Side chains at the interface of a minibinder and a DNA alkylation repair protein

A tryptophan on a helix is the landmark of this site on a DNA alkylation repair protein from Bacillota. The starting design, a 64-residue minibinder, laid its second and third helices against this ring and the neighbouring helical surface. All structures and effects described here are predictions from a model, and none was tested in an experiment.

Target sequence: MVFPEEGAEASSVEEAEASSEEGAKASPEEGAVASSGKEMASPRKETMEEVLLQGMIIGGCKVPVEEKLQLAAAFIPKIDCWPVCDNFCGELKIADTDQERVWEFIQPYLKSDQEYGLRFGVVMLLHYLNPGYADLAFAHFDRIRHEGYYVKMAVAWVLSMYYVNLPELTMEYLKKNELDDFTYNKALQKIIESLRVDQETKARIKTMKRNKKSFLS

Starting binder: GEPTLEELFEEVKEEAKKIDDPTLEAYIPALPSVLAAILASGNKIDEELFRSMLKNMLKALKTR

Backbone model:
């Protein structure tokens, strides 16, 4: 009984103790065994609030990187929408201090056929907006063939952030990429809409859009 | 100039209204509850982590 969740839920309930019999019961059993959650078959569906809190606790806890990545691996299967996914990716700041280890951790997700496993891998690339990882990220973008809208949007978004931060490297990729037309054009549109890109560059990017064909709308 | 958490949250709500996405209908109302739990619990979640996440979400909403 060392998890702060049951203690934290109890202590946080001191002002909401009237609701603790419902909310706390839902939280403690659910998140109380985060380290053992990989084998738990909890029957109750967690609320979005509970899932968001678990992600924030995992990101904020001060534990060794391997322990945090084990907690992350157990949490990622609970991600079922893009806001929860993207919040959690932002919470995993260890990617900025343990770049190589976390890069290794995300590789299976970047190859996942699960929409939010793959989105997690892609959005985590926002921690890697530097020249040392750019070509590796672009290679992943060229391999991704997932039809999920929220995967395509994540690729377009992250690619646009590569352009904003590394315009020369990313321009070279944009001229020879293997992206589907929807993802490619969406990435260009996000660059055009960026406040950090000058008008001359936006005009050039507009000329690079591909013709629309029958594909995912 | 850094905006307050309340200003960031209001900006997220305003940008989310521009997007017709049912997921945001559940997400936006959940944020005040999460923030309230962080502030009340004394847990180790950094308010700066939550602020950073709001900034990233705002960027995503503005570029969608």
């Amino acid at each position: 009984m060392v998890f702060p969740e049951e203690g934290a839920e109890a202590s946080s309930v001191e002002e909401a103790e009237a609701s603790s019999e419902e909310g706390a019961k839902a939280s403690p059993e659910e998140g109380a065994v985060a380290s053992s959650g990989k084998e738990m078959a909890s029957p109750r569906k967690e609320t979005m609030e509970e899932v968001l809190l678990q992600g924030m606790i995992i990101g904020g806890c001060k534990v060794p990187v391997e322990e945090k990545l084990q907690l992350a691996a157990a949490f990622i299967p609970k991600i079922d929408c893009w806001p929860v996914c993207d919040n959690f990716c932002g919470e995993l700041k260890i990617a900025d201090t343990d770049q190589e280890r976390v890069w290794e951790f995300i590789q299976p997700y970047l190859k996942s056929d699960q929409e939010y496993g793959l989105r997690f891998g892609v959005v985590m690339l926002l921690h890697y907006l530097n020249p040392g990882y750019a070509d590796l990220a672009f290679a992943h973008f060229d391999r991704i063939r997932h039809e999920g809208y929220y995967v395509k949007m994540a690729v377009a978004w992250v690619l646009s952030m590569y352009y904003v931060n590394l315009p020369e490297l990313t321009m070279e990729y944009l001229k020879k990429n293997e992206l589907d037309d929807f993802t490619y054009n969406k990435a260009l549109q996000k660059i055009i809409e960026s406040l950090r890109v000058d008008q001359e560059t936006k005009a050039r990017i507009k000329t690079m859009k591909r013709n629309k064909k029958s594909f995912l709308s | 100039g850094e905006p307050t958490l309340e200003e960031l949250f209001e900006e997220v709500k305003e940008e989310a209204k521009k997007i017709d996405d049912p997921t945001l209908e559940a997400y936006i109302p959940a944020l005040p509850s999460v923030l309230a739990a962080i502030l009340a619990s004394g847990n180790k979640i950094d308010e700066e982590l939550f602020r950073s996440m709001l900034k990233n979400m705002l960027k995503a909403l503005k570029t969608r």

Each round compared one substitution with the parent sequence, meaning the best design up to that point.

Round 1 made T23Q in the binder's second helix, where threonine had rested against target Cys81 and Pro83. The variant ranked far better and became the parent sequence. In a shifted pose, glutamine lay against target Cys81, Trp82 and Tyr150, and hydrogen-bonded to Tyr116 and the backbone of Trp82. Its longer side chain probably carried an amide to polar partners that threonine could not reach.

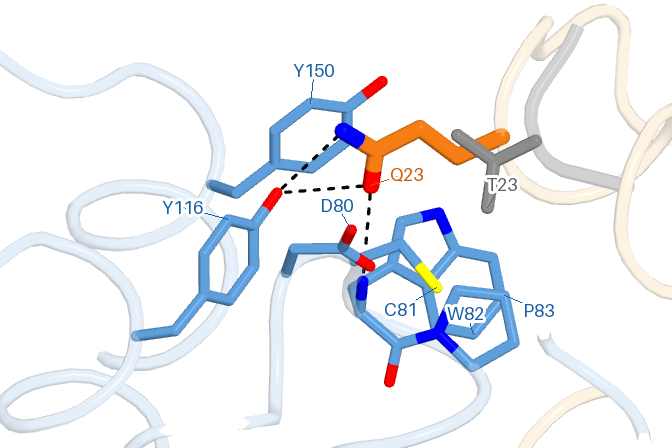
T23Q, with the old side chain in gray, the new one in orange, and target residues including Cys81, Trp82, Tyr116 and Tyr150 in blue. Throughout, dashed lines are the polar contacts of just the one model drawn; a bond that most other predictions lack is treated as absent in the text.

In round 2, F50L replaced a third-helix phenylalanine that leaned on target Met56. The predicted effect was negative. Leucine only grazed Met56, and the binder moved, losing hydrogen bonds to target Gly90 and Trp157. The smaller side chain seemed unable to fill the ring's space.

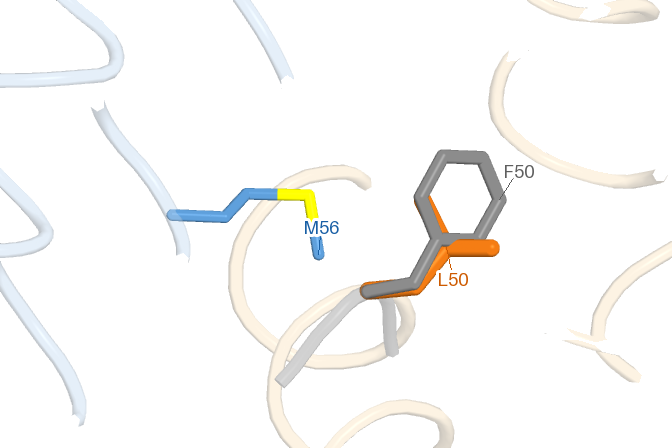
F50L beside target Met56.

Round 3 tested R64Y at the binder's C-terminus, where the arginine's backbone had hydrogen-bonded to target Lys190. This design ranked far worse. Tyrosine found no stable partner, and the altered pose gave up contacts with target Asn87, Gly90 and Trp157. A rigid ring may have been hard to accommodate here.

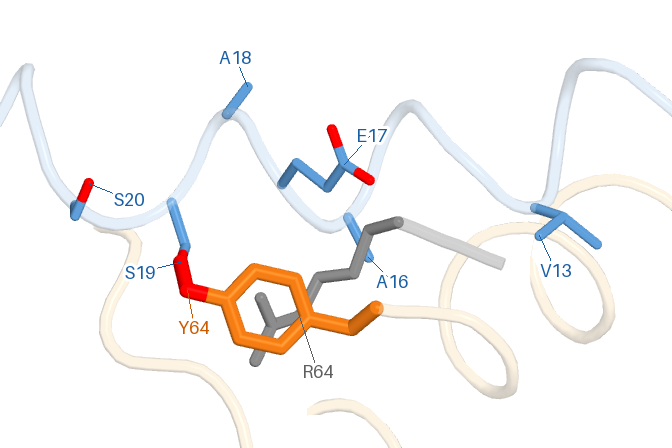
R64Y, with the old binder laid onto the new pose, near target Val13 and Ala16 through Ser20.

Round 4 introduced Q23M, exchanging the glutamine that bonded to target Tyr116 and the Trp82 backbone. The predicted effect was strongly negative, and the binder could no longer be placed reliably. Methionine has similar reach but no amide, which suggested that length alone was not enough.

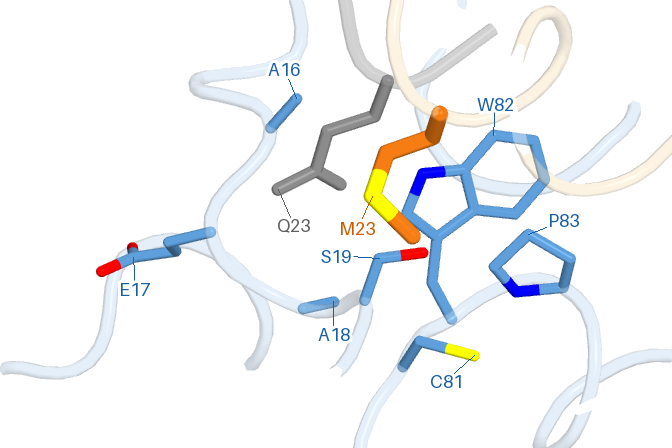
Q23M with target Cys81, Trp82, Pro83 and Ala16 through Ser19.

Binder Met53, on the third helix, touched target Asn87 before round 5 made M53Y. The result ranked far worse. Tyrosine reached target Leu52, Met56, Asn87 and Glu91, but the pose changed and binder Asn56 lost its hold on target Gly90. The ring's wider contacts may have come at the expense of the surrounding fit.

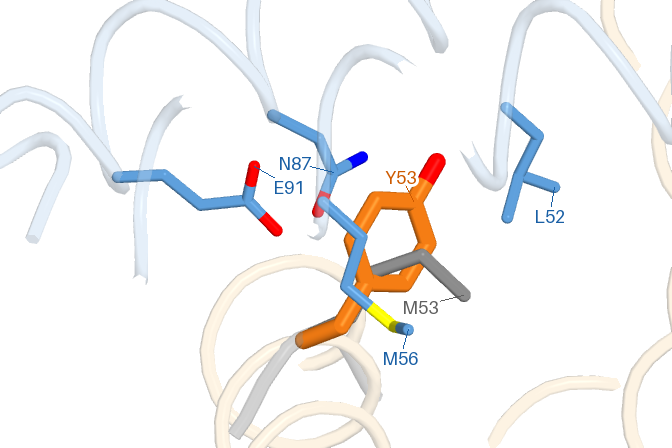
M53Y among target Leu52, Met56, Asn87 and Glu91, with the old binder laid onto the new pose.

Round 6 brought D46L to the same helix, where aspartate had only brushed target Met56. The predicted effect was positive, and the substitution joined T23Q in the parent sequence. Leucine settled against target Ile57, while binder Met53 gained a contact with target Met56 and binder Ile38 lost one. A nonpolar side chain probably suited this greasy patch better than a carboxylate, which is costly to remove from water.

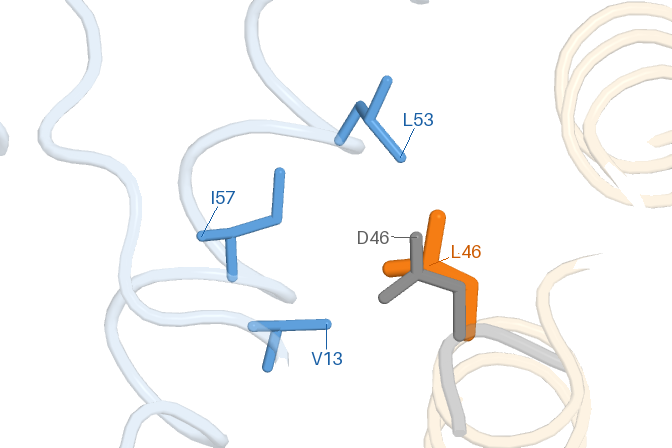
D46L with target Leu53 and Ile57.

Round 7 tried R64K. In the current parent sequence, the arginine lay against target Trp82 and Trp157, near the like-charged Arg119, with its backbone bonded to Lys190. The ranking was about unchanged, so arginine stayed. Lysine kept both tryptophan contacts and formed a salt bridge with target Asp86, but remained near Arg119. Contacts lost at target Asn87 and Gly90 as the binder moved may have offset the gain.

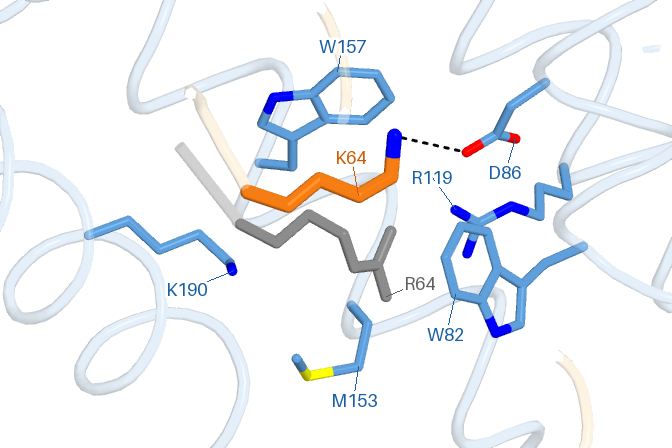
R64K among target Trp82, Asp86, Arg119, Trp157 and Lys190.

In round 8, D21W changed a binder loop aspartate that both touched and hydrogen-bonded to target Trp82 and Tyr150. It ranked far worse, and no dependable arrangement of the complex emerged. A compact carboxylate can accept hydrogen bonds from an indole NH and a tyrosine hydroxyl, a role that bulky tryptophan presumably could not fill.

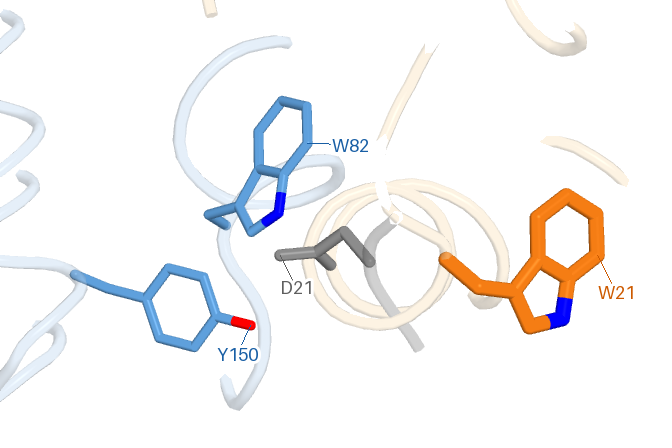
D21W laid onto the earlier design's pose, beside target Trp82 and Tyr150.

Round 9 applied Q23Y to the glutamine nestled among target Cys81, Trp82 and Tyr150. A large negative effect was predicted. Tyrosine touched target Cys81, Pro83 and Tyr150 without reproducing glutamine's hydrogen bonds, and binder Asp21 lost its packing. This again pointed to the amide as the useful feature.

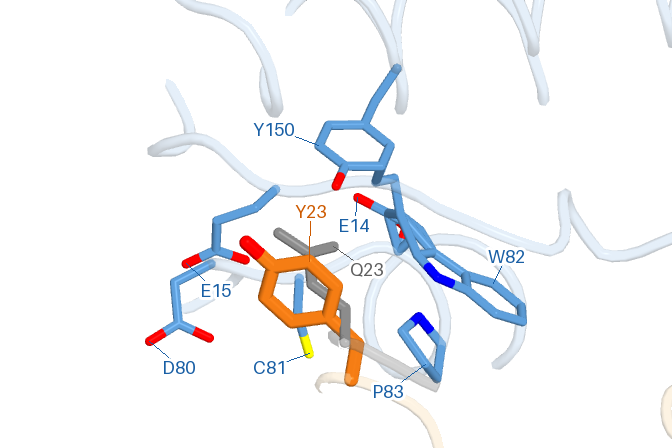
Q23Y with target Cys81, Trp82, Pro83 and Tyr150.

Round 10 made L24S in the second helix, where leucine had rested on target Trp82. The variant ranked far worse. Serine hardly reached the ring, and binder Asp21 also stopped packing against it. New contacts elsewhere, including binder Leu61 with that tryptophan, apparently did not replace the lost nonpolar cover.

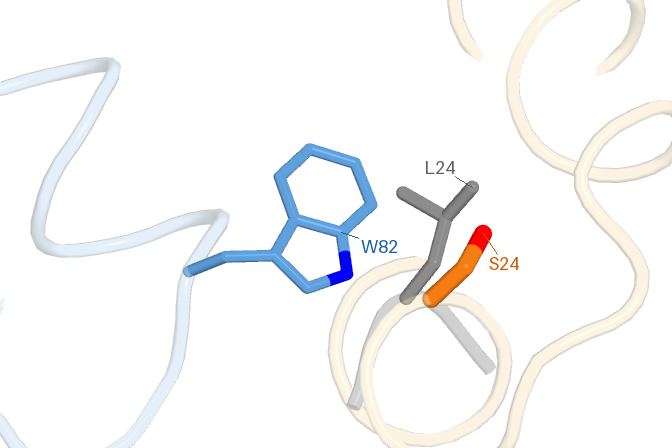
L24S beside target Trp82, with the old binder laid onto the new pose.

With R64L, round 11 replaced the arginine lying against target Trp82 and Trp157. The predicted effect was roughly neutral, and the parent sequence was kept. Leucine touched both rings in a shifted pose, suggesting that neither the positive charge nor the backbone bond to target Lys190 was essential.

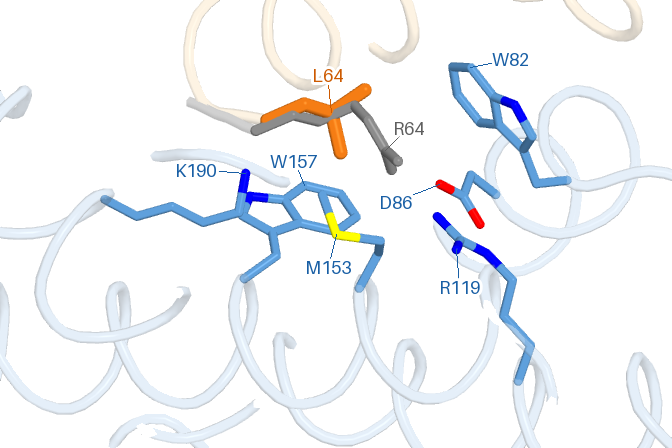
R64L among target Trp82, Arg119, Trp157 and Lys190.

Round 12 tested D21M at the aspartate bonded to target Trp82 and Tyr150. This design ranked far worse and had no trustworthy placement. Since a flexible side chain fared as poorly as a large ring, the missing small polar group was a likely common cause.

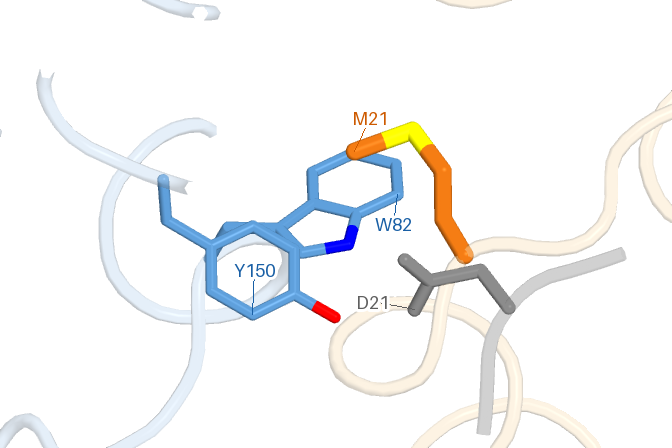
D21M laid onto the earlier design's pose, with target Trp82 and Tyr150.

In round 13, L24F exchanged the leucine that covered target Trp82. The predicted effect was strongly negative. Phenylalanine touched target Trp82 and Pro83, but the binder shifted and its Tyr27 no longer packed against target Asn87. Together with the serine result, this implied a need for a medium-sized nonpolar side chain.

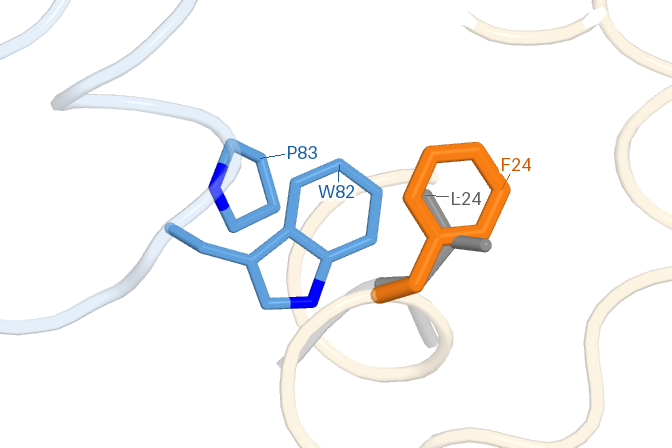
L24F with target Trp82 and Pro83.

Round 14 introduced R64F at the arginine that contacted target Trp82, Trp157 and Lys190. It ranked worse. Phenylalanine retained only Trp82, and binder Asn56 came away from target Gly90. Both aromatic replacements had now lost ground while lysine and leucine had not, so shape probably mattered more here than charge.

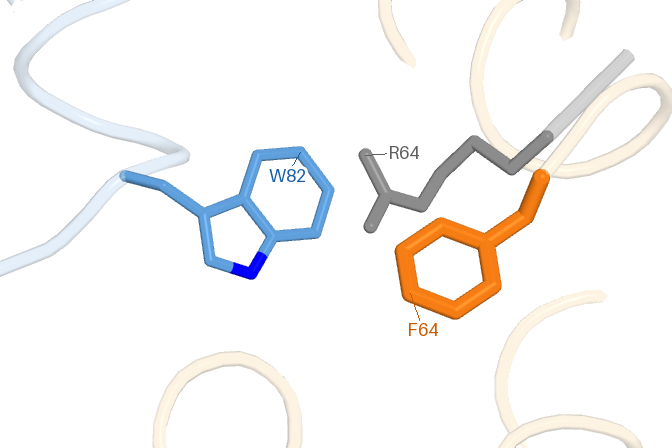
R64F beside target Trp82, with the old binder laid onto the new pose.

Round 15 made A60I in the third helix, where alanine had touched target Trp157. The variant ranked better, and the substitution was kept. Isoleucine held that contact and also reached target Phe3 and Asp86, plausibly filling space that a methyl group had left open. As the pose adjusted, binder Asn56 took over from binder Tyr27 in hydrogen-bonding to target Asn87.

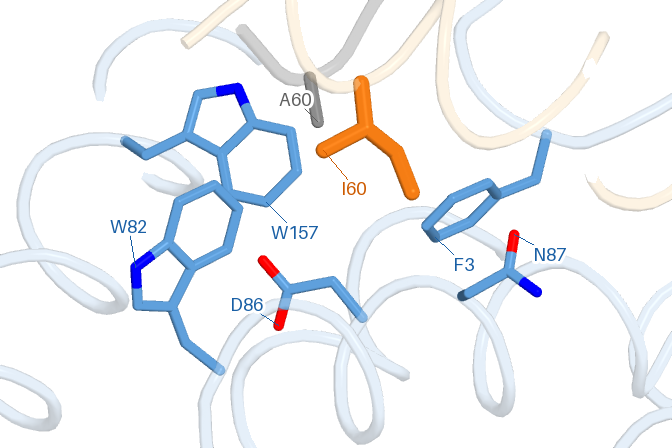
A60I among target Phe3, Asp86, Asn87 and Trp157.

The best design overall carried T23Q/D46L/A60I and ranked far better than the start, with a confidently predicted interface.

Its sequence: GEPTLEELFEEVKEEAKKIDDPQLEAYIPALPSVLAAILASGNKILEELFRSMLKNMLKILKTR

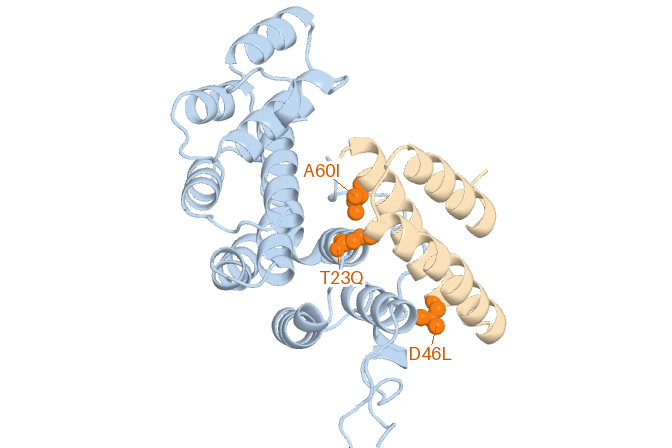
The whole final complex, with the target in pale blue, the binder in pale orange and the T23Q/D46L/A60I side chains as orange spheres.

For this target, the predictions favored a precise fit around its Trp82, Tyr116 and Tyr150: aspartate at binder position 21 and glutamine at 23 for hydrogen bonds, with leucine at 24 covering the tryptophan. Elsewhere they favored nonpolar packing, with binder Leu46 on target Ile57, binder Phe50 and Met53 on target Met56, and binder Ile60 against target Phe3 and Trp157. Binder Tyr27, Ala30 and Val34 lined the target's Met48 to Leu52 stretch, although they were never varied, and position 64 accepted arginine, lysine or leucine. The predictions argued against giving up the polar groups of binder Asp21 and Gln23, shrinking positions 24 or 50, and placing aromatic rings at 21, 23, 24, 53 or 64, even where a ring touched more of the target.